An isoleucine on a loop of the target, a bacterial YhcH/YjgK/YiaL family protein, lay beneath the first helix of a 68-residue minibinder. Around it ran loops rich in charged residues, with a few strands alongside. All structures and outcomes here came from computation, and none from an assay.

Target sequence: MIVSDLQNSSRIEGLHPLFKALFEYVKANDLLHAELGRIELKGDDLYINNVNPECVASDKQVLEVHRDYIDVHILLEGTETIGWTAIGDVSCEIKPYEKEGDCALYSDTPAVFVTLRPEQFMIVYPEDPHAPVIGEGKIRKLIAKVRI

Starting binder: GREAELRALYAAGKKVLKEGKKKAKENPDDEEIKKLAKDFEFAYDNFSVGVPEFAKMAKELDKKVKAQ

Predicted complex (target, then binder):
């Protein structure tokens, strides 16, 4: 997993062929004031969900795991904490992996909590179980899906 | 415990989603059931909403399905 900010995204853009296009789009467009919903940059290979969720206490969130996609969580407004633990440390499966939604869920307690400020991001790979949307109040964020 | 409750919640959610998608397909002019099913499918597959909102969305869709 990678935690950084939009100003410094060039450091990690070489890690996937589609990262540069993703971060250029996010920087070039005022997505905080755009419509909510899905933005397709390259069909299902690269898309963004622009969302405005209500945060929850950490004990009201679960870990999610994906296999076919990298998640890039980019905060636009508010404060978000994202829980993380290593894939080798999860054991409390509450939803088995389903290919259609590319998701499995675990109720294990996160080992690490990362707090993001606006214009900060967290990249999580299939080996990075994560629990997003922890905190208080509504936030504005992007969830980009990048096909492995 | 919490794990068993969460497993039961997601198992029930899977059933509600299946029924909701079926009813949305059977009722193409019902914009409400189509929106509820689409939104809940997103929450079920991506889990970007937290446990309480997931449960609320499941209940809303289930009520609409049973009203059909």
């Amino acid at each position: 997993m990678i935690v950084s900010d939009l100003q410094n995204s060039s450091r990690i853009e070489g890690l996937h062929p589609l990262f540069k296009a993703l971060f250029e789009y996010v920087k070039a467009n005022d997505l905080l004031h755009a419509e909510l919903g899905r933005i397709e940059l390259k069909g299902d290979d690269l898309y963004i969900n622009n969302v405005n969720p209500e945060c929850v206490a950490s004990d009201k969130q679960v870990l999610e795991v994906h296999r076919d996609y990298i998640d890039v969580h980019i905060l636009l407004e508010g404060t978000e904490t994202i829980g993380w633990t290593a894939i080798g440390d999860v054991s409390c499966e509450i939803k088995p992996y389903e290919k259609e939604g590319d998701c499995a869920l675990y109720s294990d307690t996160p080992a690490v909590f990362v707090t993001l400020r606006p214009e900060q991001f967290m990249i999580v790979y299939p080996e990075d179980p994560h629990a997003p949307v922890i905190g208080e109040g509504k936030i504005r964020k992007l969830i980009a899906k990048v096909r492995i | 415990g919490r794990e068993a409750e969460l497993r039961a919640l997601y198992a029930a959610g899977k059933k509600v989603l299946k029924e909701g998608k079926k009813k949305a397909k059977e009722n193409p002019d019902d914009e409400e059931i189509k929106k509820l099913a689409k939104d809940f499918e997103f929450a079920y597959d991506n889990f970007s909403v937290g446990v309480p909102e997931f449960a609320k969305m499941a209940k809303e869709l289930d009520k609409k399905v049973k009203a059909q």

The binder's first helix covered that isoleucine, Ile94, while its second helix met target Lys95 and Glu98, and the following loop and third helix lay along target Lys60 to Val62. Each mutant was compared with the parent, the best design up to that point.

The first mutant had isoleucine in place of the binder's Val51, which packed against target Lys60 and shared a backbone hydrogen bond with it. Of the two, the mutant was the better predicted binder, and it became the parent. Ile51 kept those contacts and also reached target Val62, probably because its extra carbon extended the nonpolar packing.

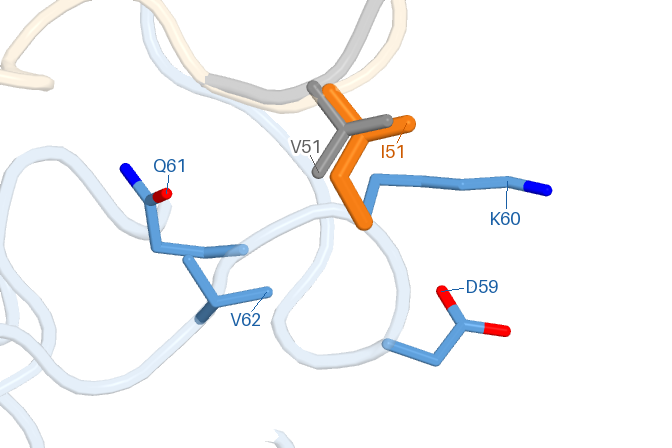
Isoleucine (orange) in place of binder Val51 (gray), with target Asp59, Lys60, Gln61 and Val62 in blue. Dashes in these pictures mark polar contacts in a single prediction; the text goes by what most predictions agree on, which may be fewer bonds.

Valine was put in place of Phe42, a second-helix residue resting on the target's strand residues Asn49 and Val51. The prediction was a setback. Val42 made no lasting contact, and binder Phe47 lost target Gln61. Valine was presumably too short to reach the strands.

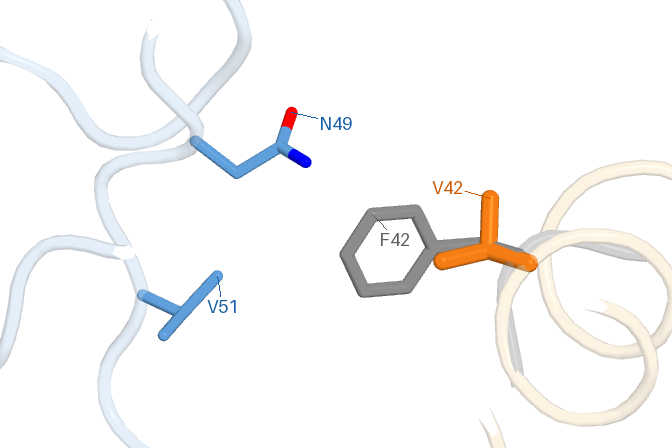
Valine in place of binder Phe42, with target Asn49 and Val51.

Next came leucine in place of the binder's loop residue Val49, which grazed target Val56. In the model this appeared detrimental to binding. Leu49 only brushed target Pro53, Val56 and Gln61, although binder Phe47 gained a backbone hydrogen bond to Glu64. These contacts did not explain the decline.

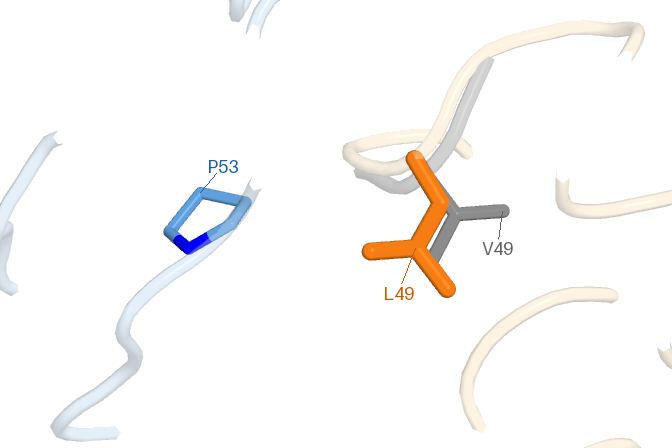
Leucine in place of binder Val49, with target Pro53.

Leucine in place of Arg2 altered a first-helix side chain that hydrogen-bonded to the backbone of target Asp59. The predicted effect on binding was strongly negative. The mutant could not be placed on the target with confidence, so its contacts were unknown, but leucine's inability to donate a side-chain hydrogen bond was a plausible cause.

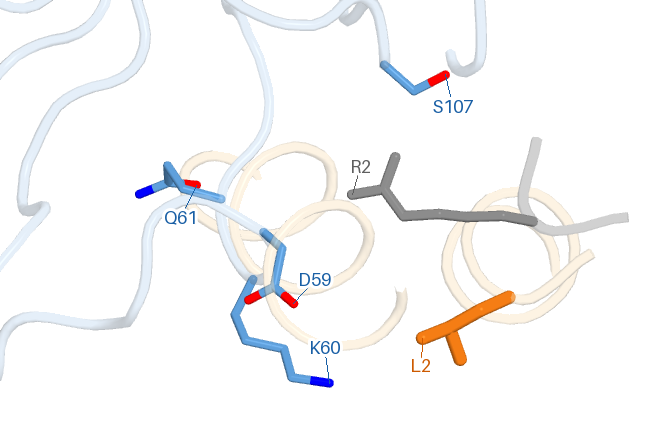
Leucine in place of binder Arg2, laid onto the parent's pose, with target Asp59, Lys60, Gln61 and Ser107.

The binder's loop then received leucine in place of Ser48, which lightly touched target Pro53, Gln61, Glu64, Val133 and Ile143. Predicted association was disfavored relative to the parent. Leu48 packed against the target's Val51, Val133 and Ile143, so added nonpolar contact was not enough. A small or polar residue may have suited the loop better.

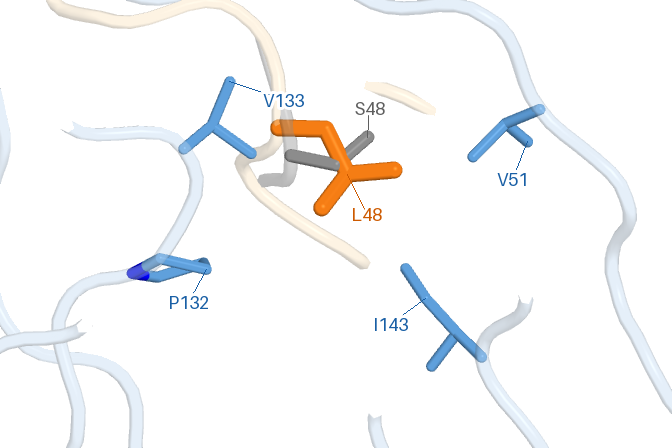
Leucine in place of binder Ser48, with target Val51, Pro132, Val133 and Ile143.

Another mutant had proline in place of Asp45, which sat against target Gly101 at the end of the second helix. The parent was by far the better predicted binder. Pro45 still touched Gly101, but binder Tyr44 lost its packing on Lys95 and its hydrogen bond to Glu98, while binder Tyr10 shifted from Ile94 toward those residues. Proline, lacking an amide hydrogen, probably distorted the helix.

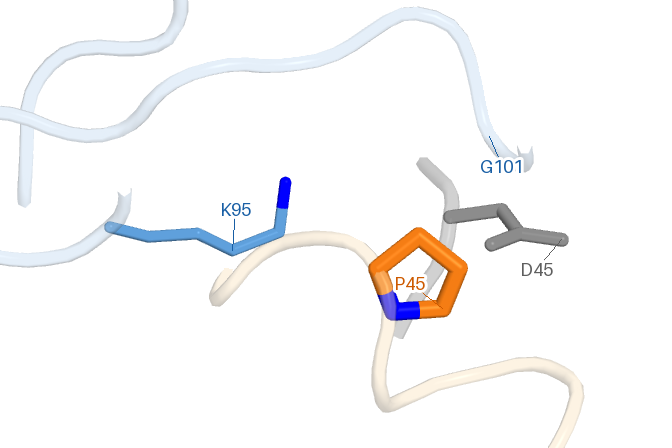
Proline in place of binder Asp45, with target Lys95 and Gly101.

Tyrosine was tried in place of Pro52, which packed against target Lys60 near the start of the third helix. This was predicted to be a large setback. Tyr52 scarcely met Lys60, binder Ile51 lost its backbone bond to that lysine, and binder Tyr44 stopped packing on Glu98. Proline's compact, rigid ring may have held this segment in position.

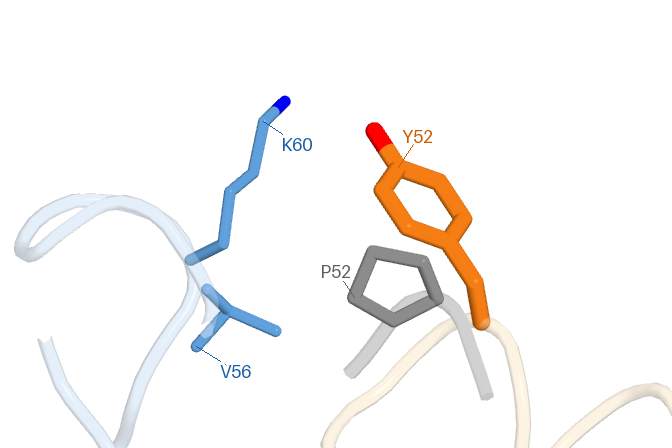
Tyrosine in place of binder Pro52, with target Val56 and Lys60.

Proline in place of Phe47 changed a loop residue lying on target Gln61, Val62 and Leu105. The replacement appeared beneficial to computed binding and was carried forward. Pro47 packed on Val62, Glu64 and Leu105 and made a backbone hydrogen bond to Gln61. Binder Ile51 also reached Gln61, and binder Asp45 gained a salt bridge with Lys95, though it neared the like-charged Glu98. Removing the bulky aromatic ring perhaps let the loop settle more closely.

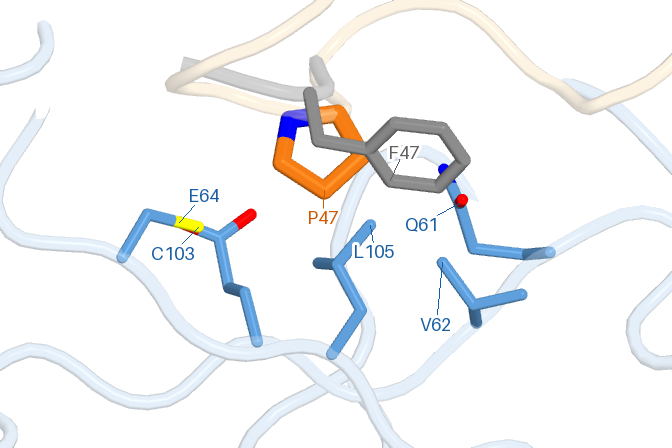
Proline in place of binder Phe47, with target Gln61, Val62, Glu64, Cys103 and Leu105.

Methionine was put in place of Arg2, which now hydrogen-bonded to the backbone of target Asp59 and Ser107. The modelled effect on binding was negative. Met2 found no stable contact, and binder Ile51 lost Gln61. Together with the leucine result, this suggested that the position needed arginine's hydrogen-bond donors.

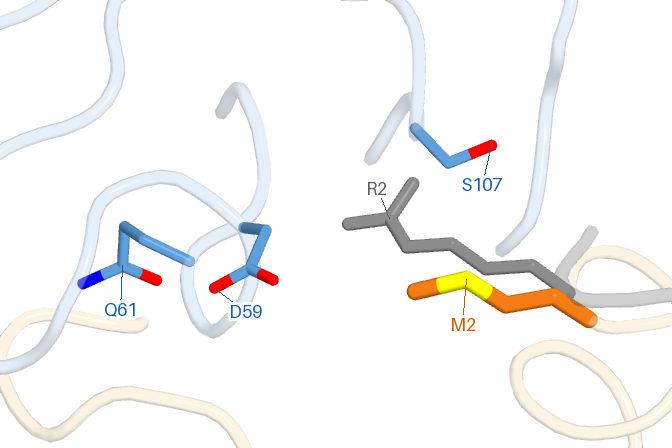
Methionine in place of binder Arg2, with target Asp59, Gln61 and Ser107.

Leucine in place of binder Val49 was tested in the Pro47 parent, where the valine just brushed target Gln61. Predicted association was weaker than the parent's. Leu49 only grazed Val56, while binder Asn46 lost a hydrogen bond to Lys145, Phe42 lost the target's Val51, and Ile51 lost Gln61. Leucine may have disturbed the loop in both backgrounds.

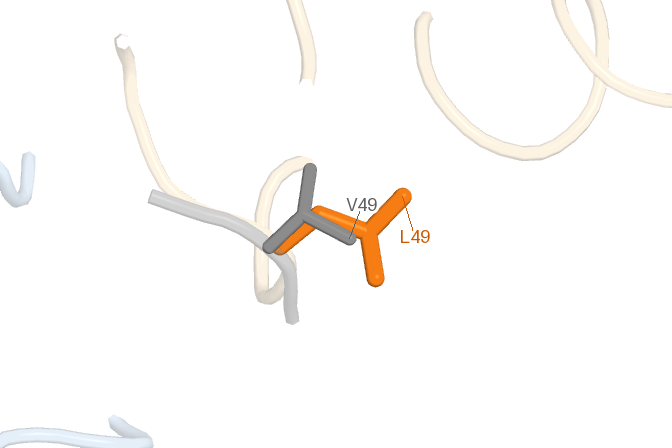
Leucine in place of binder Val49, with no target residue near enough to draw.

Isoleucine in place of Val65 altered a third-helix residue with no persistent target contact. Neither design was clearly the better predicted binder, and the parent was kept. Ile65 also stayed clear of the target, which probably explained the tolerance for this conservative replacement.

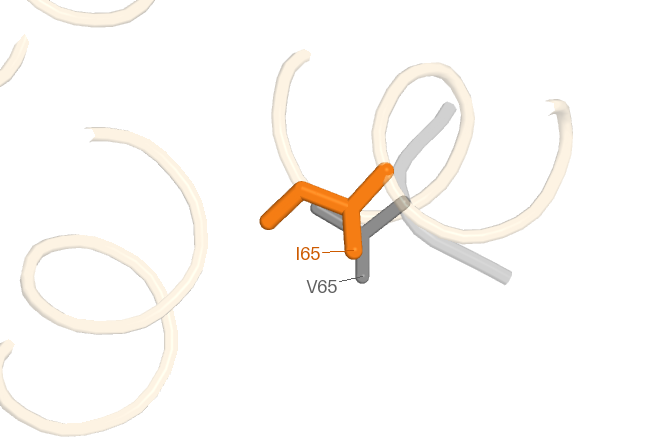
Isoleucine in place of binder Val65, with no target residue near enough to draw.

The first helix next carried methionine in place of Leu6, which packed against target Ile94. The model indicated a large setback. Met6 kept Ile94 and added Val62, while binder Ile51 lost Gln61. Branched leucine may have fitted more snugly, but the contacts did not account for so large a drop.

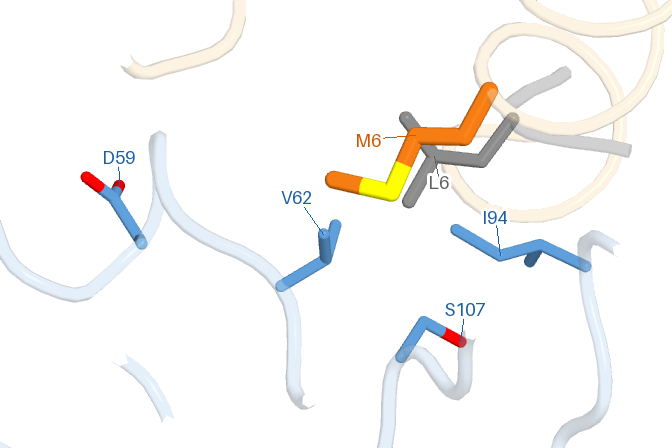
Methionine in place of binder Leu6, with target Asp59, Val62, Ile94 and Ser107.

Asparagine was put in place of Pro47, which packed on target Val62, Glu64 and Leu105 and bonded through its backbone to Gln61. This appeared inconsequential for predicted binding, and proline stayed. Asn47 hydrogen-bonded to Glu64 and the Val62 backbone and packed on Glu64 and Leu105. These bonds perhaps offset the loss of binder Asp45's salt bridge with Lys95 and binder Asn46's bond to Lys145.

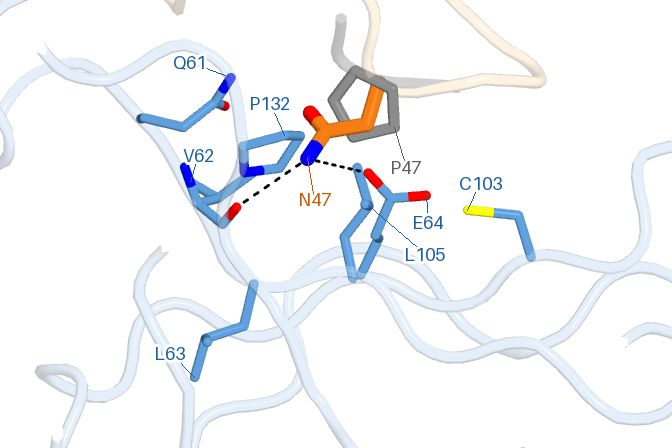
Asparagine in place of binder Pro47, with target Gln61, Val62, Glu64 and Leu105.

Arginine in place of Pro52 changed the ring that rested on target Lys60. The computed effect on binding was strongly negative. Arg52 held no regular contact, and binder Tyr44 again stopped packing on Glu98. Repulsion from the lysine was possible, but the similar result with uncharged tyrosine pointed to the loss of proline itself.

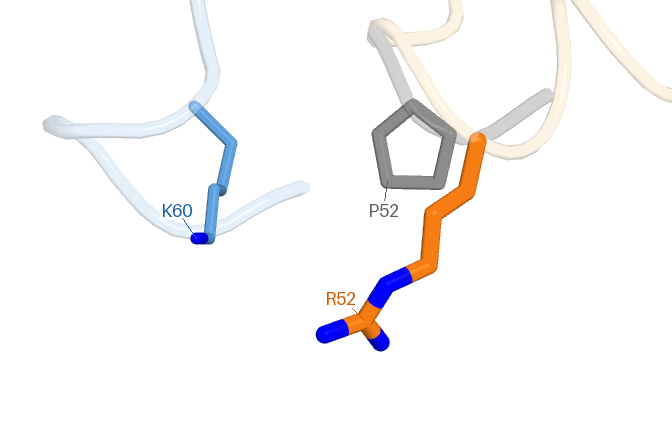
Arginine in place of binder Pro52, with target Lys60.

Leucine was introduced in place of Gly50, a loop residue that skimmed target Val56, Lys60 and Gln61. The mutant's predicted association was disfavored. Leu50 did not engage the target. Binder Ser48 gained hydrogen bonds to Gln61 and Glu64, but Arg2 lost its bond to Ser107, and Tyr44 and Asp45 lost their polar links to Lys95. The turn probably depended on a backbone shape that glycine adopts easily.

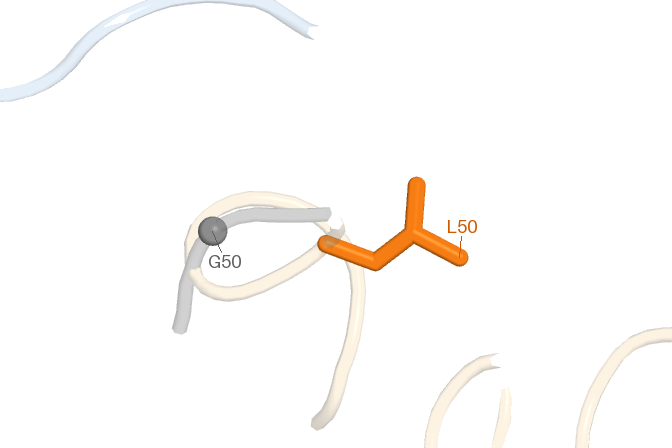
Leucine in place of binder Gly50, with the parent laid onto the mutant's pose and no target residue near enough to draw.

Glutamate in place of Ile51 altered a residue that packed on target Lys60, Gln61 and Val62 and shared a backbone bond with Lys60. Of the two, the parent was much the better predicted binder. Glu51 kept only the backbone bond and formed no salt bridge with the lysine, while binder Arg2 lost Ser107. As isoleucine's advantage over valine had suggested, nonpolar packing seemed to matter here.

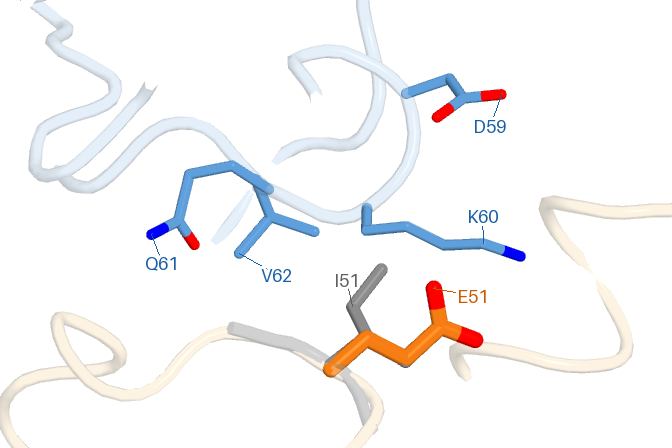
Glutamate in place of binder Ile51, with target Asp59, Lys60, Gln61 and Val62.

Methionine was tried in place of Pro47, the loop residue set against target Gln61, Val62, Glu64 and Leu105. It was a predicted improvement, and the mutant became the parent. Met47 packed on all of these, reached Pro132 and made a backbone hydrogen bond to Glu64. Binder Phe42 moved from the target's Val51 to Ile143, and binder Asp45 left both Lys95 and Glu98. The long, flexible side chain probably followed this surface better than phenylalanine, proline or asparagine.

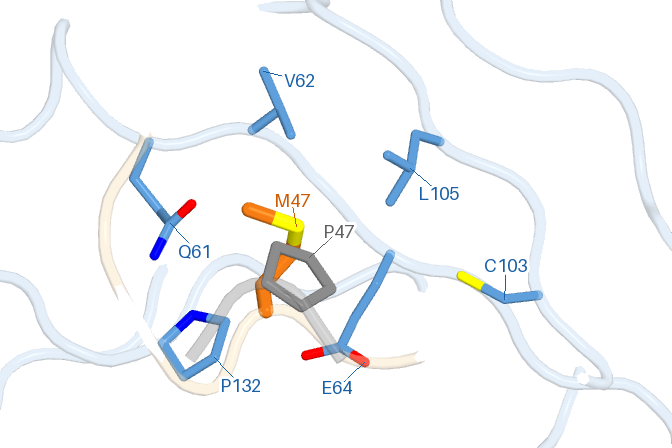
Methionine in place of binder Pro47, with target Gln61, Val62, Glu64, Leu105 and Pro132.

Tryptophan in place of Arg7 changed a first-helix residue that packed on target Ile94 and hydrogen-bonded to the backbone of Glu93. It appeared detrimental to modelled binding, and arginine was retained. Trp7 packed on Glu93, Ile94 and Pro96 but lacked the hydrogen bond, for which the broader contact apparently did not compensate.

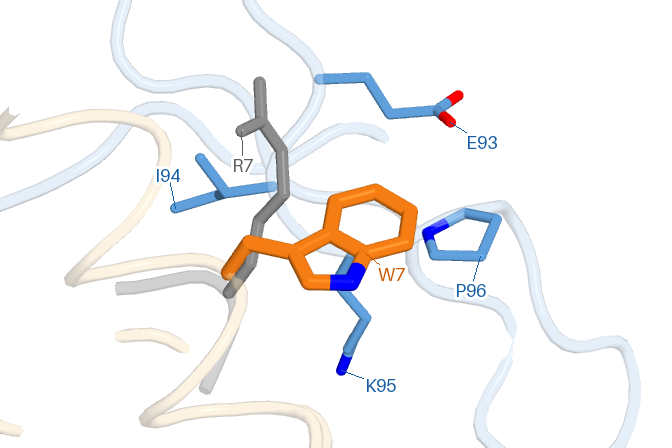
Tryptophan in place of binder Arg7, with target Glu93, Ile94, Lys95 and Pro96.

The best design thus carried methionine in place of Phe47 and isoleucine in place of Val51. It had a confidently modelled interface and was predicted to bind far better than the starting design.

Final binder: GREAELRALYAAGKKVLKEGKKKAKENPDDEEIKKLAKDFEFAYDNMSVGIPEFAKMAKELDKKVKAQ

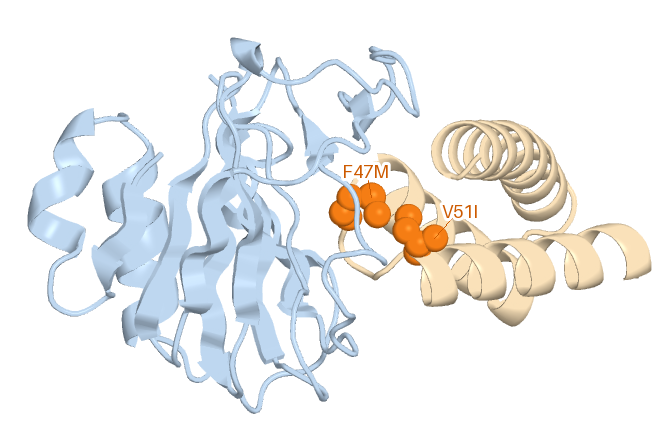
The final complex, with the target pale blue, the binder pale orange and the side chains that differ from the start as orange spheres.

For this target, the predictions favored nonpolar binder side chains of particular shapes: flexible methionine at 47 across target Val62, Leu105 and Pro132, isoleucine at 51 against Lys60 and Val62, leucine at 6 on Ile94, and phenylalanine at 42 on the strands. They favored arginines at binder positions 2 and 7, which bonded to the target's loop backbone. Binder Tyr10, Tyr44, Lys14 and Lys21 also engaged the target but were never varied.

The predictions also favored keeping Ser48, Val49, Gly50 and Pro52 in and beside the binder's loop. They weighed against leucine at 48 to 50, large residues at 52, a negative charge at 51, proline at 45, and the exchange of either arginine for a hydrophobic side chain, even one that touched more of the target.